Engineer: This site on a Pseudoalteromonas DUF4879 domain-containing protein mixes aromatic rings with acidic side chains and exposed backbone. How does a binder cover the greasy parts without stranding the polar ones?

The target: MAPATGITYFEFGLVRSQFGGDQTILAGDFSTGTNHGGSYLYVYAWQVGYGNPNNATMNGVSKSAALREARCGSDLHRCQAGETVTGWLYGWDFTGQSAGQVKASANSVASPFGYWSDSLYIN

The starting 64-residue minibinder: MSEKLRRFAAENALLYIQFARIFIKAYLKANGKKLSSEQRKAIRAEAFEAFLEYARAYLKSKEQ

Co-folded model of the target and the binder:
């Protein structure tokens, strides 16, 4: 088995809600800019490399990742049998929250070691 | 940023992730060190600007 690589990327990538629909989050975005919330609110982050996600927080509420989907290849496609995992898509269920700051983080479990975090204001 | 550029970026988010991955790996290889949180932020910002340069060139090529 090839040596695992620690985290080299961790950022929010998608917000999904009743009121705002699916919104891709770009690297330069500090907020969603459009209103979210409603009967559901899900927040997703991409991770390249091996690490464990910490609980994410929004408006004082702490949640473990409801989705931890392994991804493969340099393009982070859905893995096929026997493929080596290269990253993850994480999702947190913040249903019941409205506008506020969401924060998430992860820690590498291989070199390069380190703490990775991202923050986003959801309108 | 223009709406056309923003839409391209949203539709190609995984390509940006590859730019960020490449930039981080290059810095780690060159320095042999663990990067601070602030260094990683700066490198990701640099990667995003490089990605946007690529995106602008691509969109310009489509305009003839």
């Amino acid at each position: 088995m090839a040596p695992a690589t620690g985290i080299t990327y961790f950022e929010f990538g998608l917000v999904r809600s009743q009121f705002g629909g699916d919104q891709t989050i770009l690297a330069g975005d500090f907020s969603t800019g459009t209103n979210h919330g409603g009967s559901y609110l899900y927040v997703y982050a991409w991770q390249v490399g091996y690490g464990n996600p910490n609980n994410a927080t929004m408006n004082g509420v702490s949640k473990s990742a409801a989705l931890r989907e392994a991804r493969c290849g340099s393009d982070l496609h859905r893995c096929q049998a026997g493929e080596t995992v290269t990253g993850w898509l994480y999702g947190w269920d913040f249903t019941g929250q409205s506008a506020g700051q969401v924060k998430a983080s992860a820690n590498s479990v291989a070199s390069p070691f380190g703490y990775w975090s991202d923050s986003l204001y959801i309108n | 940023m223009s709406e056309k550029l923003r839409r391209f970026a949203a539709e190609n988010a995984l390509l940006y992730i590859q730019f960020a991955r490449i930039f981080i790996k290059a810095y780690l290889k060159a320095n042999g060190k663990k990067l601070s949180s602030e260094q990683r932020k700066a490198i990701r910002a640099e990667a995003f600007e490089a990605f946007l340069e690529y995106a602008r060139a691509y969109l310009k090529s489509k305009e003839q």

Analyst: All structures and outcomes here are computed, not measured. Each variant is compared with the parent, the best design so far.

Engineer: Do Arg21 to Val and Arg40 to Gln make a better or a worse binder?

Analyst: A far better one, as predicted, and it becomes the parent. Val21 in helix 1 still touches target Val48, and Gln40 in helix 2 keeps arginine's contacts with target Trp116 and the Tyr115 backbone. Shorter, neutral side chains may do these jobs more cheaply, but neither replacement is isolated.

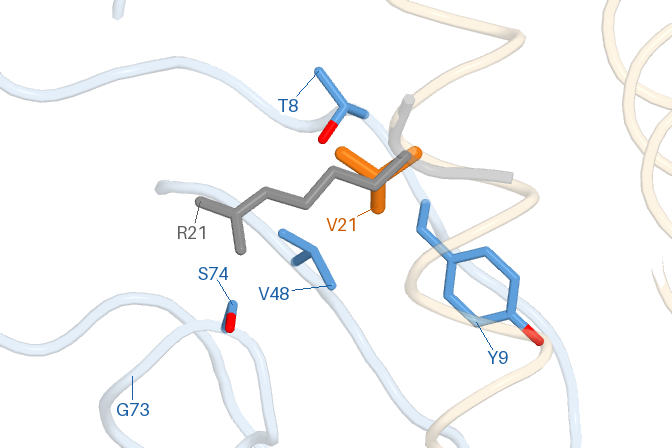
Arg21 to Val near target Tyr9, Val48 and Ser74, with the old side chain gray, the new orange and target residues blue. Throughout, dashed lines are the polar contacts of just the one model drawn; the text follows the consensus of the predictions, so the two can differ.

Engineer: I need something at least as good as the parent. Does Tyr16 to Trp with Lys25 to Thr clear that bar?

Analyst: No, it is predicted to fall far short. In the parent, Tyr16 lies against target Tyr9 and Ala27 and hydrogen-bonds to Glu11, while binder Lys25 touches target Thr8. The variant cannot be placed reliably, so its contacts are unknown.

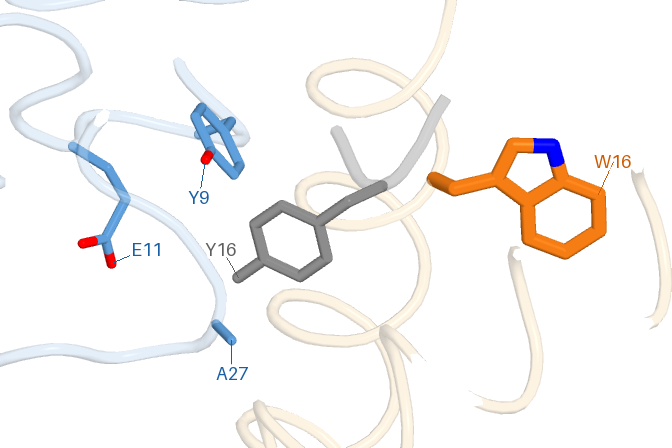
Tyr16 to Trp near target Tyr9, Glu11 and Ala27.

Engineer: What would you anticipate from Ile24 to Leu?

Analyst: Essentially no change in predicted binding, so the parent stays. Leucine keeps target Thr8 and Trp116 and adds Tyr9, and binder Arg44 gains polar contacts, without evident benefit.

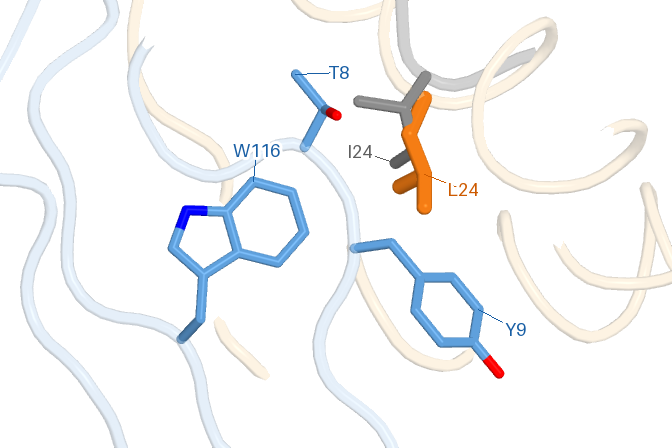
Ile24 to Leu near target Thr8, Tyr9 and Trp116.

Engineer: True or false: Gln40 to Trp favors binding.

Analyst: False; it is expected to disfavor binding strongly. No trustworthy pose emerges. Perhaps the bulky indole cannot fit where glutamine meets the target's Tyr115 backbone.

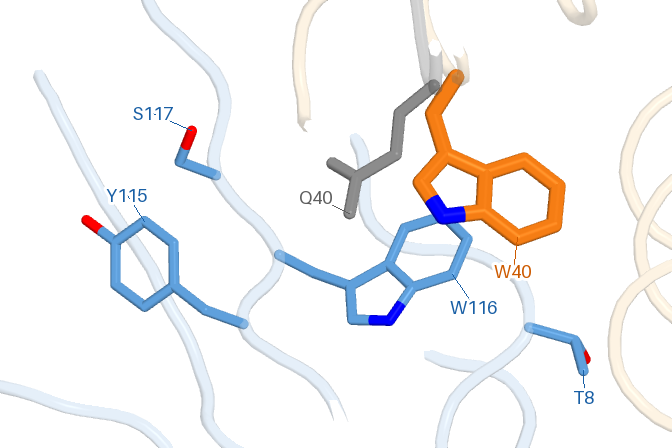
Gln40 to Trp, laid onto the parent's pose, near target Tyr115, Trp116 and Ser117.

Engineer: Would Ala13 to Gln with Ile24 to Met count as affinity-maturing?

Analyst: Yes, predicted affinity rises, and both carry forward. Ala13 only grazes target Thr24, whereas Gln13 rests against it and hydrogen-bonds to target Trp46 and the Gly13 and Ile25 backbone. Met24 keeps isoleucine's partners. The new bonds are a plausible cause, though the replacements are not separated.

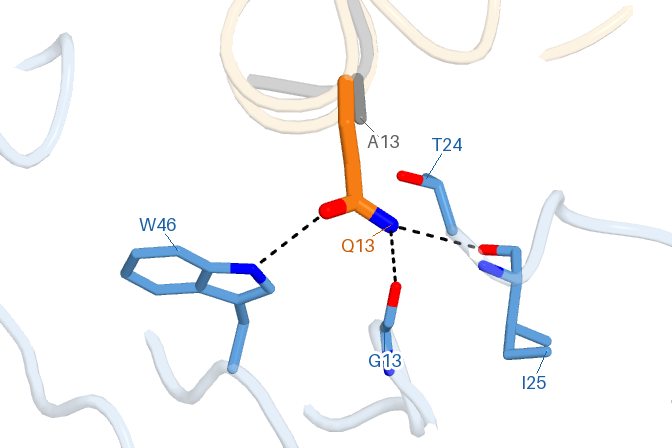
Ala13 to Gln near target Gly13, Thr24, Ile25 and Trp46.

Engineer: Is the binder better or worse with Gln13 to Glu and Gln18 to Glu?

Analyst: Worse, by prediction. Glu13 keeps the bond to target Trp46 but loses both backbone bonds, plausibly because a carboxylate lacks the amide's donor hydrogens. Glu18 gains a bond to target Ser74 but puts negative charge beside Asp75. Either could hurt.

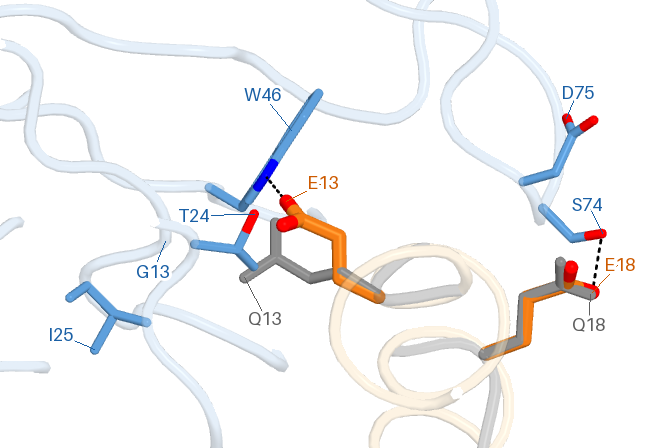
Gln13 to Glu and Gln18 to Glu near target Gly13, Ile25, Trp46, Ser74 and Asp75.

Engineer: Does Lys33 to Gly at least match the parent?

Analyst: Yes, it surpasses it in the predictions and becomes the parent. This loop lysine has no stable target contact, and glycine merely brushes target Pro112 and Phe113. Elsewhere, binder Leu28 gains target Trp116, while Gln40 and Arg44 gain backbone bonds to target Ser117 and Phe10, respectively. Glycine's flexibility may let the helices settle better.

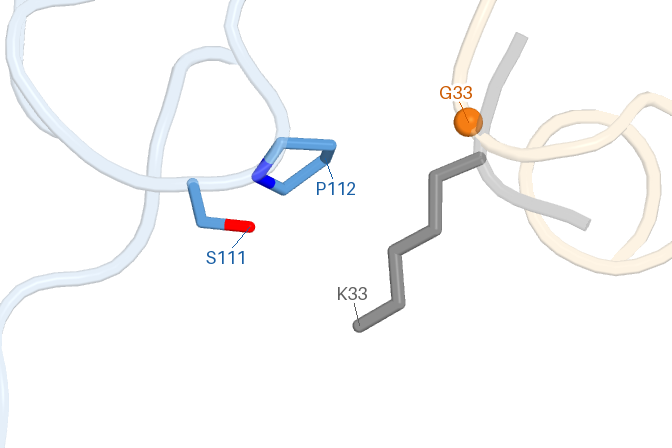
Lys33 to Gly near target Ser111 and Pro112.

Engineer: What should Phe48 to Val do to binding?

Analyst: A decline is predicted. The ring in helix 2 spans target Leu26 and Ala27, while valine reaches only Ala27, probably leaving this hydrophobic loop less covered.

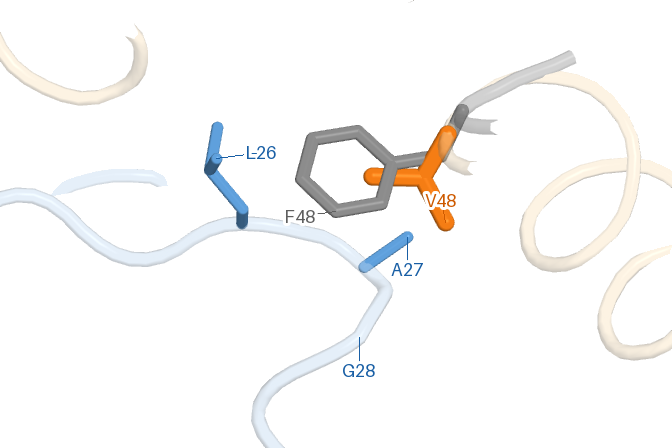
Phe48 to Val near target Leu26 and Ala27.

Engineer: True or false: Leu28 to Val with Arg44 to Lys favors binding.

Analyst: False; modelled binding is far weaker. Val28 touches target Pro112 instead of Trp116. Arg44 forms salt bridges with target Glu11 and Asp118, but lysine, lacking the broad guanidinium, keeps only the first. Binder Ser37 and Gln40 also lose their bonds to target Ser117. The blame cannot be divided.

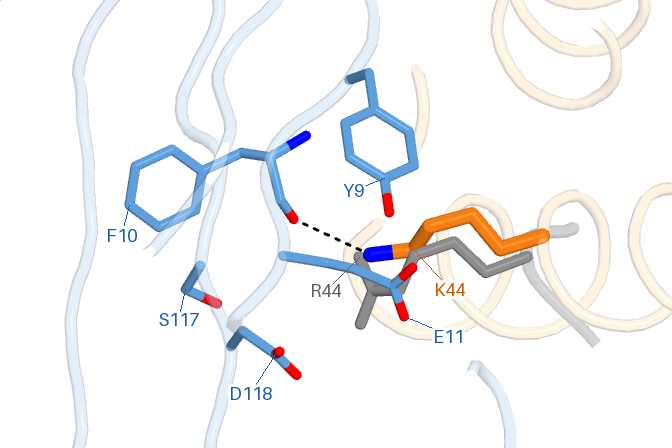
Arg44 to Lys near target Phe10, Glu11 and Asp118.

Engineer: Does Arg6 to Tyr mature affinity?

Analyst: No, predicted affinity stays flat, and Arg6 remains. Tyrosine still lies against target Leu26 but gives up the Asp29 salt bridge, suggesting that this bridge adds little net benefit.

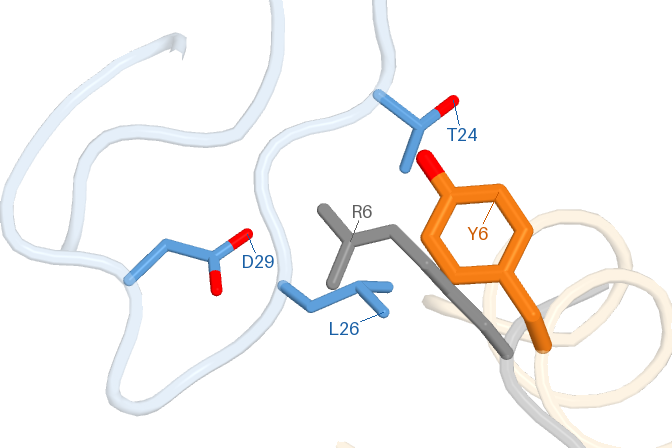
Arg6 to Tyr near target Leu26 and Asp29.

Engineer: Do Gly33 to Leu and Phe48 to Arg give a better or a worse binder?

Analyst: A worse one, as computed. Leu33 contacts target Pro112 and Arg48 bonds to the target's Ala27 backbone, but position 48 loses target Leu26 and binder Leu35 loses target Trp116. A stiffer loop, poorer hydrophobic cover or both may be responsible.

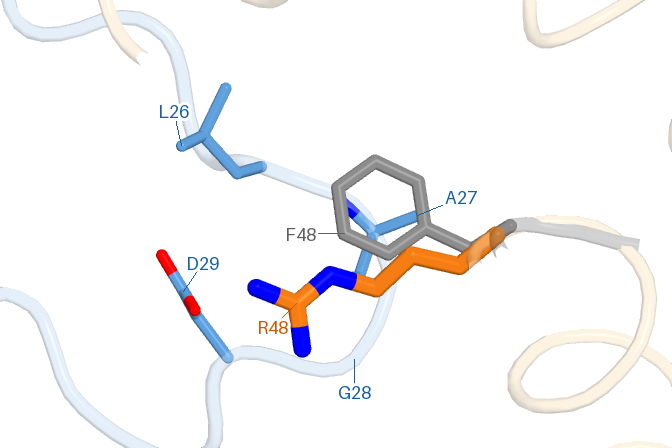
Phe48 to Arg near target Leu26, Ala27 and Asp29.

Engineer: Is Ala10 to Glu with Ile22 to Val at least as good as the parent?

Analyst: Yes, it is predicted to match it, so the parent stays. Glu10 keeps target Thr24 and adds Leu26, while neither residue at binder position 22 makes lasting contact with the target.

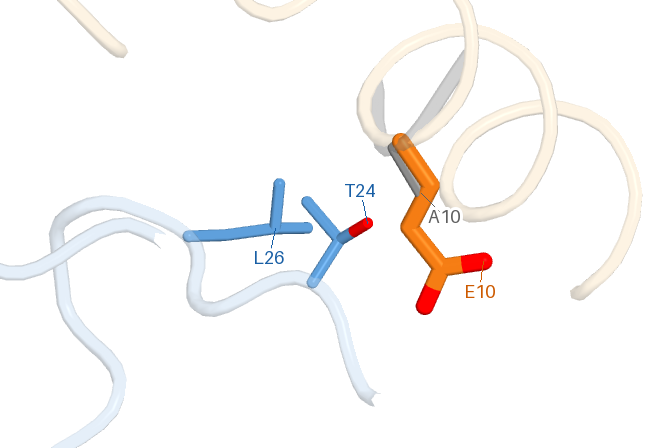
Ala10 to Glu near target Thr24 and Leu26.

Engineer: What do you expect from Tyr16 to His with Val21 to Phe?

Analyst: A large decline in predicted binding. His16 keeps target Tyr9 but loses Ala27 and the Glu11 bond. Phe21 touches target Ser74 as well as Val48, while binder Leu14, Met24 and Lys25 lose contacts. Shorter reach at 16 or added bulk at 21 may unsettle helix 1.

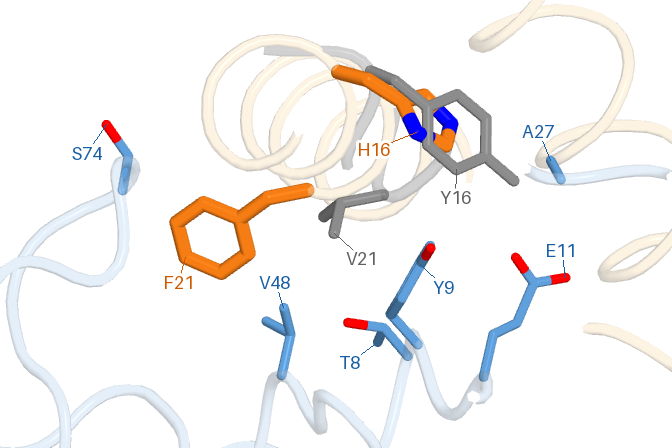
Val21 to Phe and Tyr16 to His near target Tyr9, Glu11, Ala27 and Val48.

Engineer: True or false: Gln40 to Met favors binding.

Analyst: False; it is predicted to weaken it. Methionine still meets target Trp116 but cannot reproduce the amide's bonds to the Tyr115 and Ser117 backbone. Binder Leu28 and Leu35 also slip off Trp116, so those bonds may position the whole region.

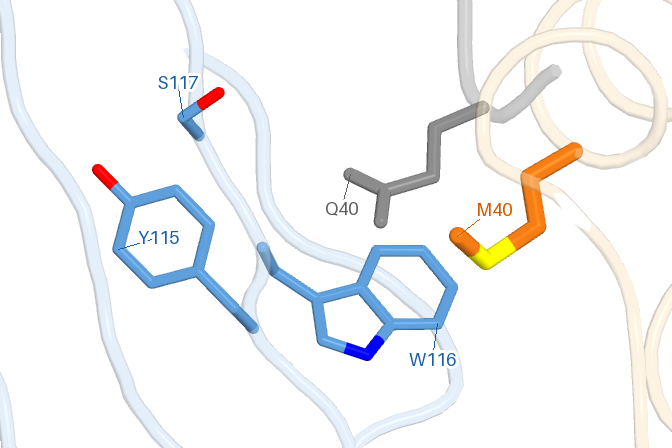
Gln40 to Met near target Tyr115, Trp116 and Ser117.

Engineer: Would Gln13 to Val with Gln40 to Ile mature affinity?

Analyst: No, computed affinity erodes sharply. Val13 keeps only target Thr24, and Ile40 only target Trp116. Both glutamines' hydrogen bonds vanish, and nonpolar contact apparently cannot compensate.

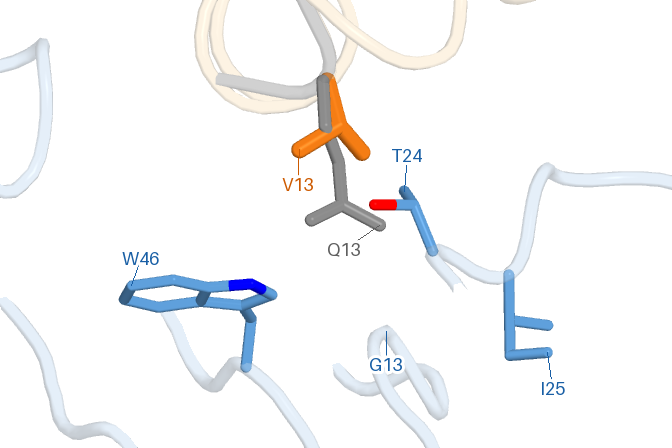
Gln13 to Val near target Gly13, Thr24, Ile25 and Trp46.

Engineer: Is the binder better or worse with Leu14 to Met and Gln40 to Met?

Analyst: Worse, in the predictions. Met14 keeps target Trp46 and Leu76 and adds Asp75, while Met40 again lacks the backbone bonds. Met40 alone already causes a decline, and Met14 does not rescue it.

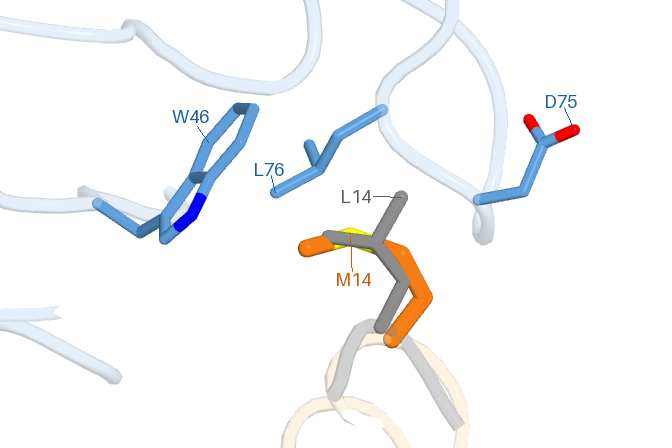
Leu14 to Met near target Trp46, Asp75 and Leu76.

Engineer: Which design ranks highest overall?

Analyst: The one combining Ala13 to Gln, Arg21 to Val, Ile24 to Met, Lys33 to Gly and Arg40 to Gln. It is predicted to bind far better than the start, with a confidently modelled interface.

Its sequence: MSEKLRRFAAENQLLYIQFAVIFMKAYLKANGGKLSSEQQKAIRAEAFEAFLEYARAYLKSKEQ

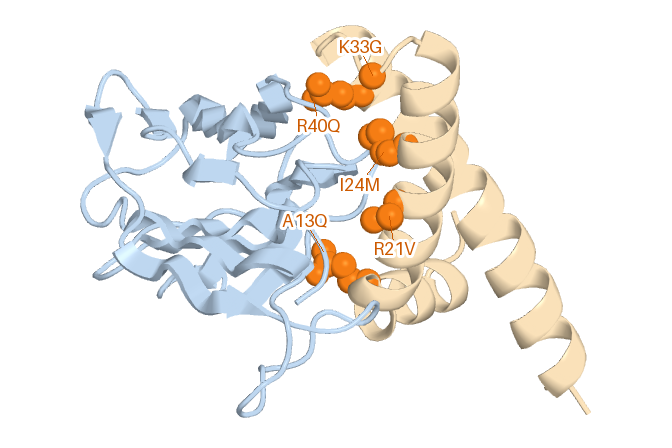
The final complex, with the target pale blue, the binder pale orange and side chains differing from the start as orange spheres.

Engineer: What does this target want from a binder?

Analyst: The predictions favor amides that bond to its backbone, set among hydrophobic contacts. Binder Gln13 serves target Gly13 and Ile25, and Gln40 serves target Tyr115 and Ser117. Binder Tyr16 and Arg44 meet target Glu11, with the arginine also reaching Asp118.

Around these, binder Leu14 and Ile17 cover target Trp46 and Leu76, compact Val21 meets target Val48, and Phe48 spans target Leu26 and Ala27. Binder Met24, Leu28 and Leu35 gather at target Trp116, with glycine preferred at loop position 33. Positions 6, 10, 22 and 24 tolerate the replacements tried.

The predictions argue against nonpolar residues at 40 and a small side chain at 48. Less certainly, because these replacements come in pairs, they also disfavor losing the amide at 13, replacing Tyr16, putting a ring at 21, or shortening Leu28 or Arg44.